Designing a minibinder against a Mycena BTB domain-containing protein

How can a small helical protein hold a surface that mixes oily side chains, charges and a loop with exposed backbone? This site on a BTB domain-containing protein from Mycena presents all three, and polar groups that give up water on binding need new partners. All structures and binding effects here are model predictions, and experiments might show otherwise.

Target sequence: MADPPPSAKRKRTETAPESTDATPVRSKIWMPYGDIVLQVEATQFRVNRDVLAKQSKVFSDMFSVPQPPNEPTVEGCPIVLVSDTAKDWELLLKMLYDPFHYETGMSLDILSALLRLGKKYDISMAKDNALWRIHVEFPTELDDWSGVTAS

Starting binder: GFEELKSELLEALKEIKKNVHKNREKLKKAVKEIKEKRAEFAKMNLSPEEKAIVRAILIEAREVLESI

The predicted pose of the binder on its target:
Amino acid sequence: MADPPPSAKRKRTETAPESTDATPVRSKIWMPYGDIVLQVEATQFRVNRDVLAKQSKVFSDMFSVPQPPNEPTVEGCPIVLVSDTAKDWELLLKMLYDPFHYETGMSLDILSALLRLGKKYDISMAKDNALWRIHVEFPTELDDWSGVTAS
Amino acid sequence: GFEELKSELLEALKEIKKNVHKNREKLKKAVKEIKEKRAEFAKMNLSPEEKAIVRAILIEAREVLESI
């Protein structure tokens, strides 16, 4: 069955449930007062709706819709399935919860995660910070970069 | 000289375009090559026309990176 387009809300396919190890792995990103659990691949993150909604119109719109009753929970939190990679989400969440986390540098992995998820979920902070970092680290003028090039 | 370095810079740009959405390790290598060639050009006494050519290539490379 062909996989449907990615969604922040629910995977659609009639997936075979048998091939999982059944227990997702909990990320170190586990906020004690978080009110949702994001599940990305086999990894779960406990986070705050407000942190996502203030930064993302996509999540703001999603959270404005009442959740169905009787859905499974983790620690009383509803589970939100997303189709991205767990690595990208880990890198994004580190920035959302600590805006200065990447102050000293962004690897290509970090830049890619911030751009992909920033564009997909309309997160201007992630997108703009990654674009600015690219401009700082890849100057196009030969005369201005010597001695002031950021790593 | 200039033509050889320009050819190498253009090849790195081609690798960035090829790999920007496909192969992160090859992308990392091509990005490093761009930075190294930029440093080499900065040591040269380039004409205004030669500087414009290098600038155009670097702008295109940066735009492709921004498209990740």

The binder's second and third helices face the target's helical residues between Leu108 and Glu137, its loop from Phe138 to Glu141, and residues just beyond. Each trial makes substitutions in the incumbent, the best binder so far, and is compared with it.

Problem 1. What happens on changing valine 54 to leucine and leucine 58 to methionine?

Solution. Predicted affinity decreases, so the starting design stays. On the third helix, Leu54 keeps the target's Leu142 and adds Trp145, while Met58 leaves Thr140 for Phe138 and Trp145. The binder's Lys35 and Arg38 gain polar contacts with the target's Glu137, but Phe41 loses Leu142 and Arg62 stops packing against Ile134 and Phe138. The longer side chains may disturb their neighbors' fit.

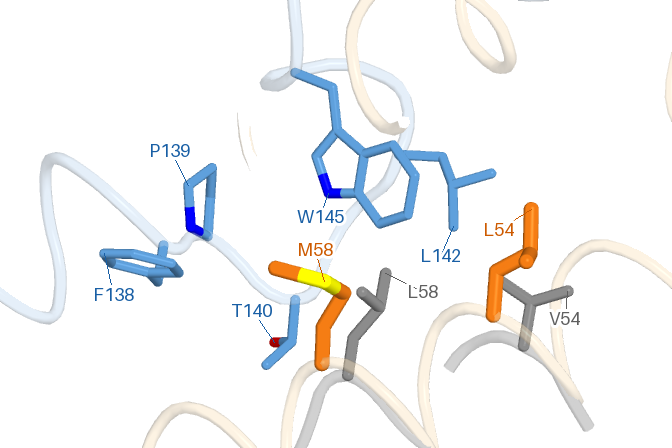
Valine 54 to leucine and leucine 58 to methionine, with old side chains gray, new ones orange, and target residues including Thr140, Leu142 and Trp145 blue. Dashes in these pictures mark polar contacts in a single prediction; only those that persist from model to model count as bonds in the text.

Problem 2. How does the binder fare with arginine 55 to histidine and leucine 58 to threonine?

Solution. It is predicted to bind more weakly, and both are dropped. In the incumbent, both residues lie against the target's Thr140, and Arg55 forms a salt bridge with Glu141. The variant cannot be placed reliably, but shorter, mostly uncharged replacements would plausibly weaken both interactions.

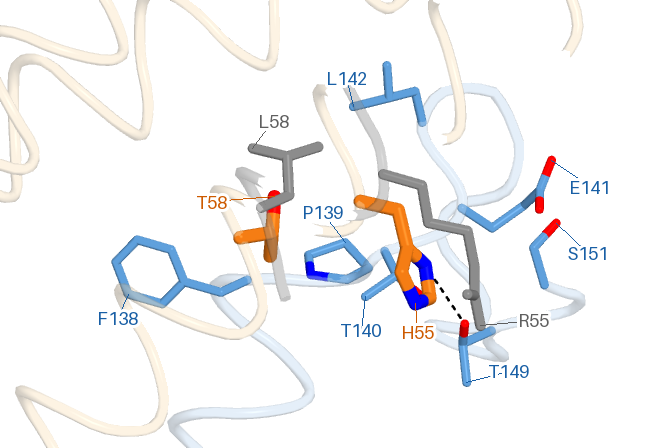
Arginine 55 to histidine and leucine 58 to threonine near the target's Thr140 and Glu141.

Problem 3. What follows from alanine 42 to methionine and arginine 62 to valine?

Solution. Predicted binding is reduced, and the incumbent stands. Ala42 touches the target's Trp145. Arg62 packs against Ile134, His135 and Phe138, hydrogen bonding to His135 and the Phe138 backbone. Valine's side chain cannot make such bonds, a possible cause, though the variant's position is uncertain.

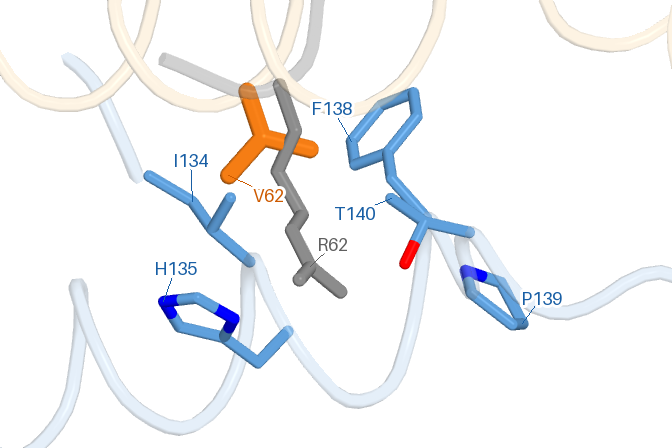
Arginine 62 to valine beside the target's Ile134, His135 and Phe138.

Problem 4. What is the effect of valine 54 to alanine with leucine 65 to valine?

Solution. Predicted affinity decreases sharply, so neither is kept. The original residues cover the target's Leu142 and Phe138, respectively. No dependable binding geometry emerges, and trimming both may leave these oily groups poorly buried.

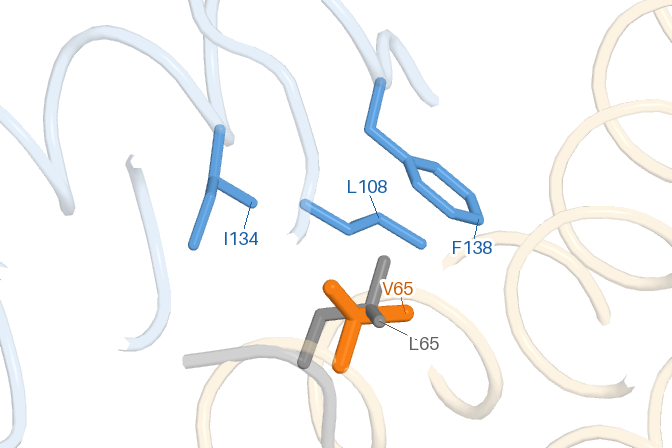
Leucine 65 to valine near the target's Leu108, Ile134 and Phe138.

Problem 5. What comes of leucine 58 to valine and isoleucine 68 to arginine?

Solution. The variant is predicted to bind far more weakly and is discarded. Leu58 rests on the target's Thr140, and the terminal Ile68 on Ser112 and Leu115. The new contacts are unresolved, but valine has less reach, and arginine would bring positive charge near the target's Arg116 and Lys119.

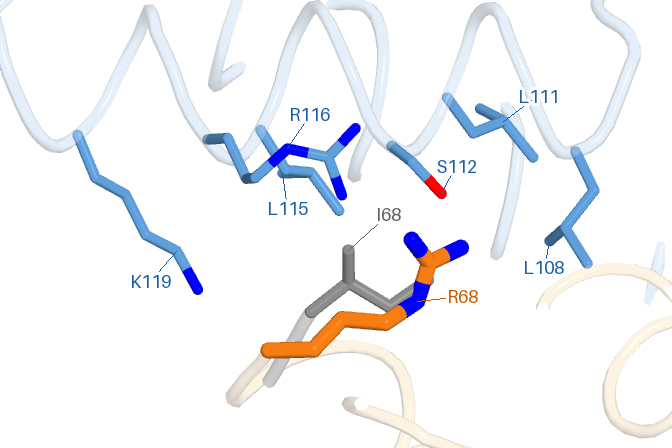
Isoleucine 68 to arginine, overlaid on the incumbent's pose near the target's Ser112, Leu115, Arg116 and Lys119.

Problem 6. How does binding respond to arginine 55 to tyrosine and leucine 58 to serine?

Solution. The pair is computed to be strongly unfavorable and is rejected. The model finds no clear placement. Tyrosine cannot form a salt bridge with the target's Glu141, and serine offers Thr140 little surface, so either could contribute.

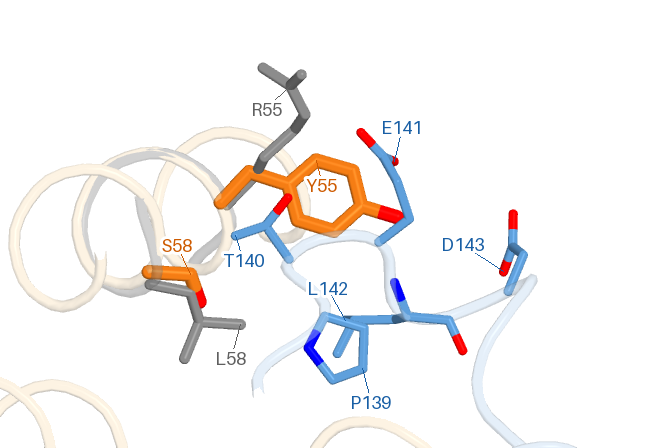
Arginine 55 to tyrosine and leucine 58 to serine, overlaid on the incumbent's pose by the target's Thr140 and Glu141.

Problem 7. What do arginine 38 to glutamine and glutamate 66 to phenylalanine do?

Solution. They are predicted to diminish binding greatly and are set aside. Arg38, on the second helix, lies against the target's Pro139 and Trp145. Glu66 packs against Leu131 and Ile134 and hydrogen bonds to His135. The variant's arrangement is unclear, but glutamine is shorter than arginine, and phenylalanine cannot supply that bond.

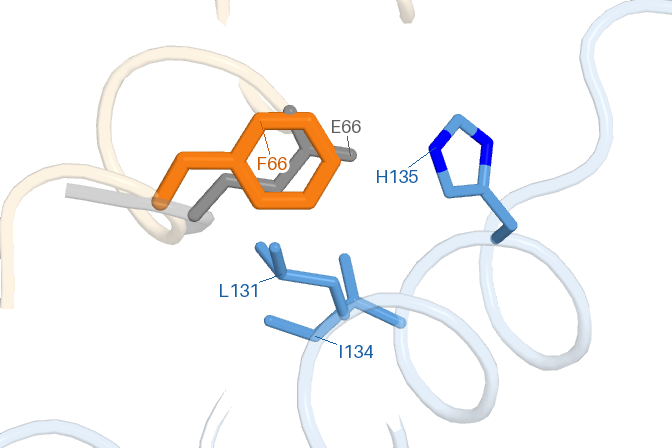
Glutamate 66 to phenylalanine beside the target's Leu131, Ile134 and His135.

Problem 8. What results from leucine 27 to alanine, alanine 39 to leucine and valine 54 to alanine?

Solution. Predicted affinity decreases, leaving the incumbent in place. Leu27 and Val54 cover the target's Leu108 and Leu142, while Ala39 only grazes Trp145. With no trustworthy model of the complex, lost hydrophobic packing is a tentative explanation.

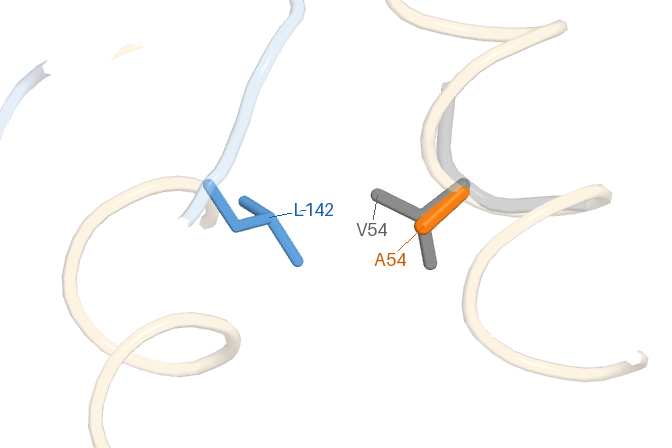
Valine 54 to alanine, overlaid on the incumbent's pose next to the target's Leu142.

Problem 9. What happens with glutamate 4 to lysine and phenylalanine 41 to leucine?

Solution. Predicted binding is improved, and this becomes the incumbent. Position 4, on the first helix, makes no lasting target contact in either form. Leu41 packs against the target's Leu142, as phenylalanine did. A smaller, flexible side chain may fit better, but the contacts do not show which substitution helps.

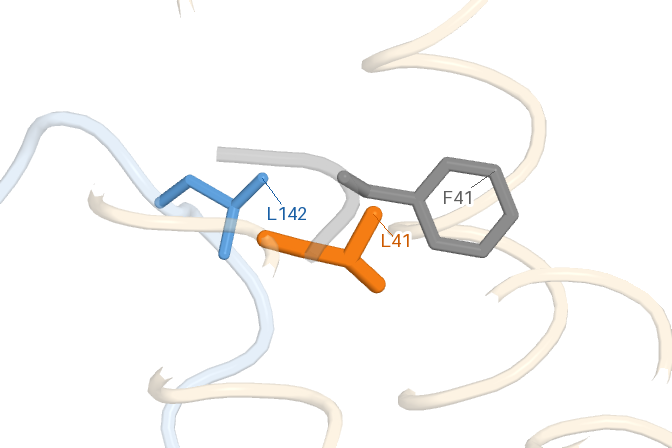
Phenylalanine 41 to leucine beside the target's Leu142.

Problem 10. What is the effect of isoleucine 16 to leucine, alanine 56 to lysine and serine 67 to phenylalanine?

Solution. The variant is predicted to bind more tightly, and all three carry forward. None holds a steady contact with the target before or after, so contacts do not explain the gain. An effect on the binder's own helices is possible.

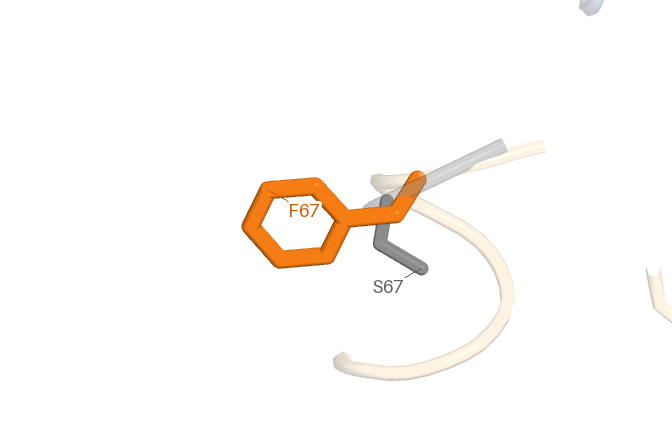
Serine 67 to phenylalanine, with no target residue close enough to draw.

Problem 11. What follows from arginine 38 to leucine, alanine 42 to tryptophan and leucine 58 to asparagine?

Solution. Predicted binding is greatly reduced, and none is retained. In this incumbent, Arg38 hydrogen bonds to the target's backbone at Pro139 and Glu141, Ala42 brushes Leu142, and Leu58 covers Thr140. The variant has no reliable pose. Lost hydrogen bonds, crowding by tryptophan and poorer packing by asparagine are all candidates.

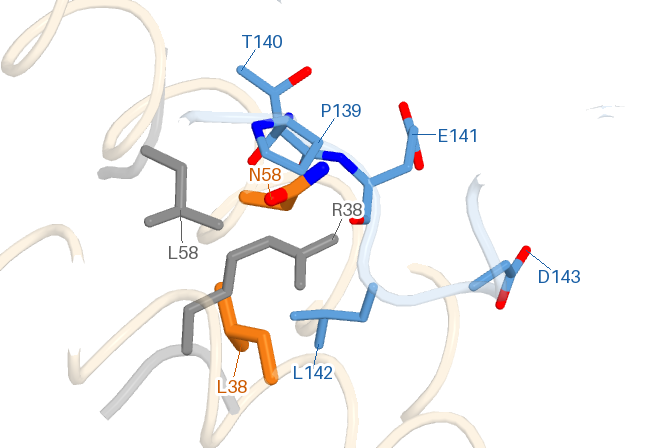
Arginine 38 to leucine and leucine 58 to asparagine, overlaid on the incumbent's pose along the target's Pro139 to Asp143.

Problem 12. How does the binder fare with arginine 62 to lysine and isoleucine 68 to valine?

Solution. It is predicted to bind much more weakly, so the incumbent remains. Lys62 hydrogen bonds to the target's His135 and reaches Thr140, but lacks arginine's Ile134 contact and bond to the Phe138 backbone. Val68 keeps Ser112 and loses Leu111. The binder's Glu66 also loses its bond to His135. Preserving charge and hydrophobicity seems insufficient when shape changes.

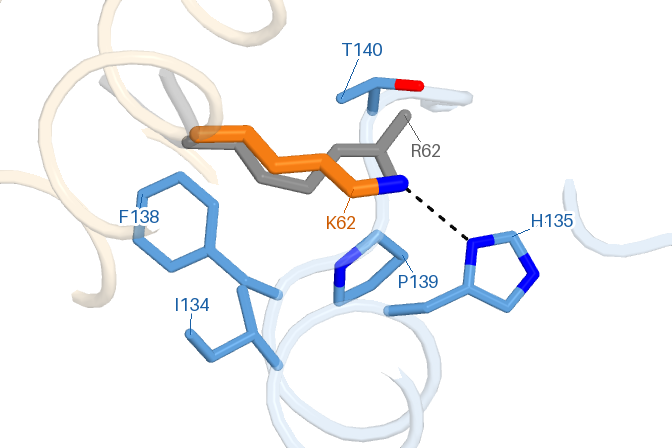
Arginine 62 to lysine among the target's Ile134, His135, Phe138 and Thr140.

Problem 13. What comes of leucine 27 to glutamate and arginine 38 to lysine?

Solution. Predicted affinity decreases steeply, and both are dropped. Glu27 scarcely reaches the target's Leu108, which leucine covered. Lys38 keeps the backbone hydrogen bond to Pro139 but loses the one to Glu141. Arginine's broad guanidinium group may span this loop better, and a carboxylate is a poor partner for Leu108.

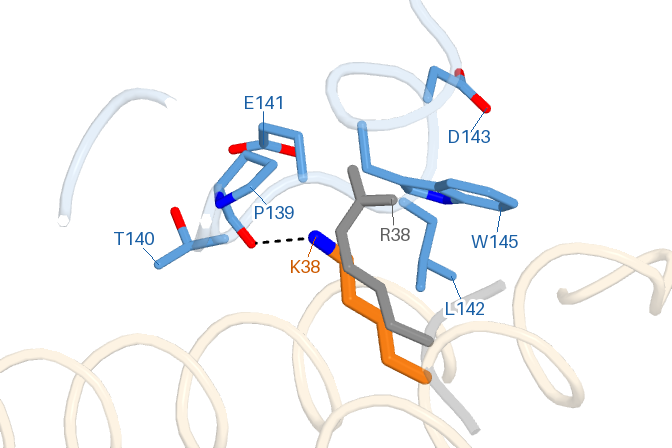
Arginine 38 to lysine near the target's Pro139, Glu141 and Leu142.

Problem 14. What do lysine 28 to glutamate and leucine 65 to phenylalanine do?

Solution. They are computed to be highly unfavorable and are not kept. Position 28 still touches the target's Leu108, and Phe65 adds Leu108 and Ile134 to its Phe138 contact. However, the binder's Glu66 loses its bond to His135, and Ile68 loses Leu111. The ring may displace the helix end, or Glu28 may repel the target's Asp109.

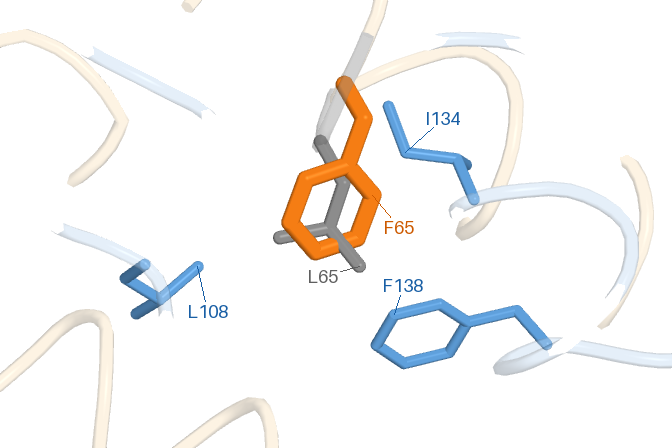
Leucine 65 to phenylalanine among the target's Leu108, Ile134 and Phe138.

Problem 15. What results from lysine 35 to glutamate, valine 54 to leucine and isoleucine 68 to histidine?

Solution. The set is predicted to diminish binding severely and is discarded. Lys35 forms a salt bridge with the target's Glu137, Val54 meets Leu142, and Ile68 meets Leu111 and Ser112. The variant's placement is unresolved, though charge reversal at 35 could turn attraction into repulsion.

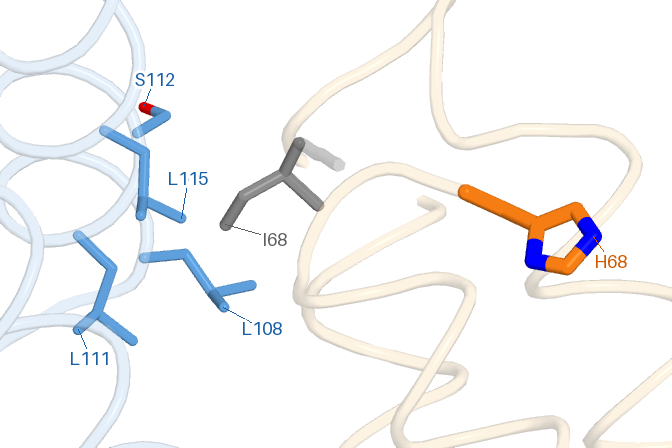
Isoleucine 68 to histidine, overlaid on the incumbent's pose near the target's Leu111 and Ser112.

Problem 16. How does binding respond to lysine 28 to leucine and isoleucine 68 to phenylalanine?

Solution. Predicted binding is reduced, and the incumbent holds. Leu28 keeps the target's Leu108. Phe68 retains Ser112 but trades Leu111 for Leu108 and Leu115. The ring may sit less well, although the contacts give no clear cause.

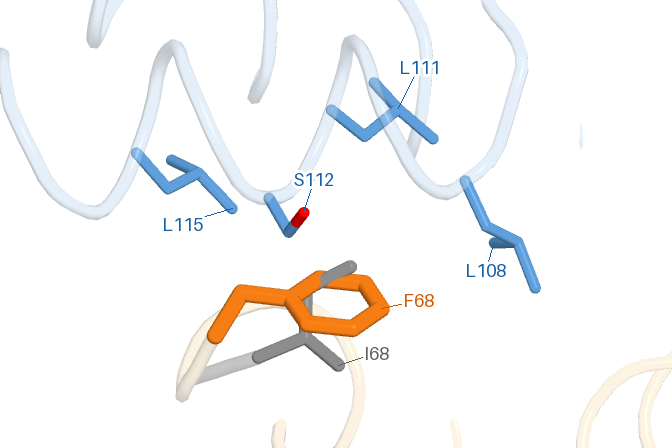
Isoleucine 68 to phenylalanine by the target's Leu108, Leu111, Ser112 and Leu115.

Problem 17. What happens with leucine 41 to arginine and arginine 55 to leucine?

Solution. Predicted affinity decreases greatly, so both are rejected. The complex cannot be modelled with confidence. The exchange would put charge against the target's oily Leu142 and remove the salt bridge to Glu141, plausibly mismatching both spots.

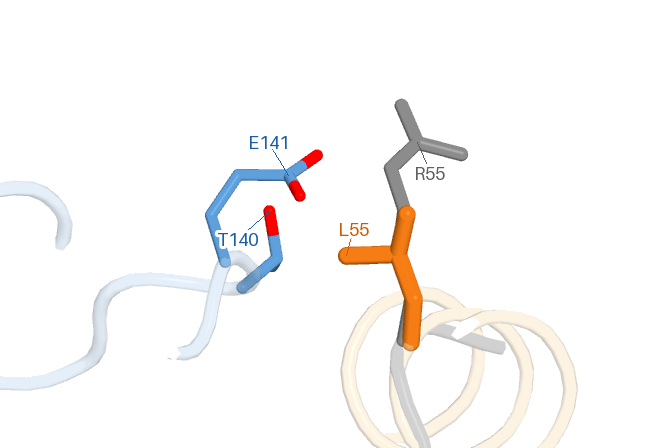
Arginine 55 to leucine, overlaid on the incumbent's pose beside the target's Thr140 and Glu141.

Problem 18. What is the effect of lysine 17 to glutamate and isoleucine 68 to leucine?

Solution. The pair is predicted to boost binding and gives a new incumbent. Position 17 stays off the interface. Leu68 keeps the target's Leu111 and Ser112 and adds a backbone hydrogen bond to Ser112. The binder's Arg24 gains a bond to the Leu108 backbone, and Leu65 reaches Ile134. Leucine's different branching may seat the terminus better, though Glu17 could also contribute.

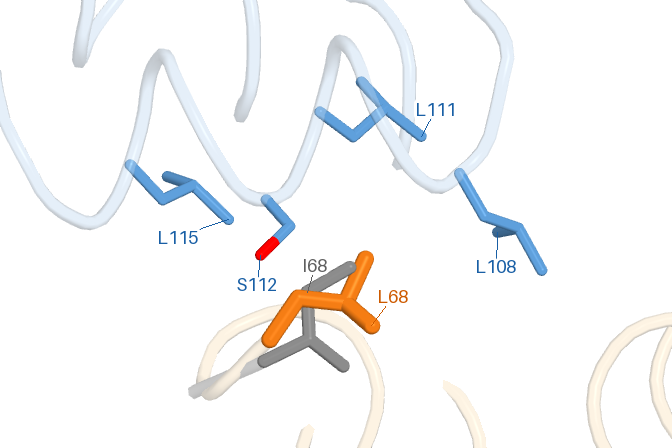
Isoleucine 68 to leucine beside the target's Leu111 and Ser112.

Problem 19. What follows from lysine 28 to alanine and phenylalanine 67 to leucine?

Solution. Predicted affinity increases, and both are kept. Position 28 just grazes the target's Leu108 before and after, and position 67 gives up a marginal contact with Lys119. The binder's Ala42 loses its packing with Leu142. These contacts do not account for the gain.

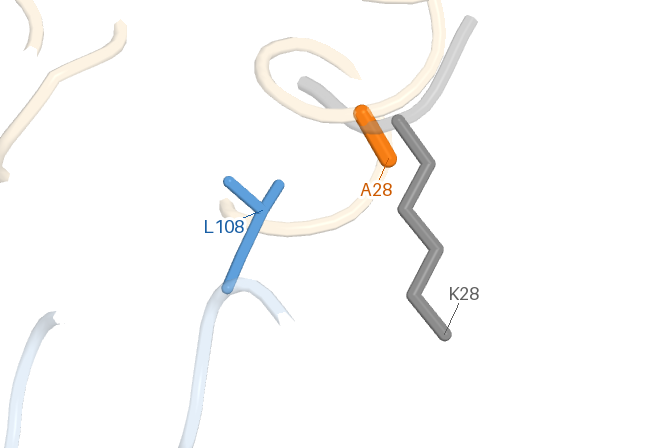
Lysine 28 to alanine near the target's Leu108.

This last incumbent is the best design overall, predicted to bind far more tightly than the start through a confidently modelled interface. It carries Lys4, Leu16, Glu17, Ala28, Leu41, Lys56, Leu67 and Leu68.

Final binder: GFEKLKSELLEALKELEKNVHKNREKLAKAVKEIKEKRAELAKMNLSPEEKAIVRKILIEAREVLELL

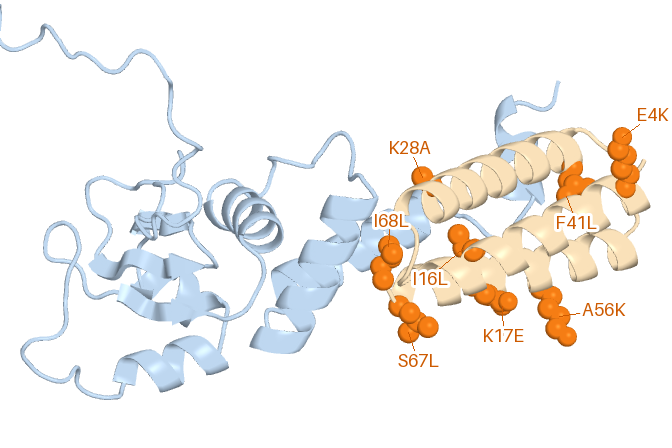
The final complex, with the target pale blue, the binder pale orange and side chains that differ from the start as orange spheres.

What does this target want from a binder? Substitutions always came in groups, so each preference is an inference. The predictions favor aliphatic side chains of moderate size: binder Leu27 and Val31 on the target's Leu108, Leu41 and Val54 on Leu142, Leu58 and Ile59 on Thr140, Leu65 on Ile134 and Phe138, and Leu68 on Leu111 and Ser112.

Around this packing, they favor binder Arg38 and Arg62 for hydrogen bonds to the target's loop backbone, and Glu66 for His135. Binder Arg24, Lys35 and Arg55 supply positive charges to the target's Asp109, Glu137 and Glu141, respectively.

The predictions argue against lysine in place of Arg38 or Arg62, losing the positive charge at 35 or 55, shrinking the hydrophobic contacts at 27, 54, 58 or 65, putting charge on the oily patches, and placing aromatic rings at 65 or 68.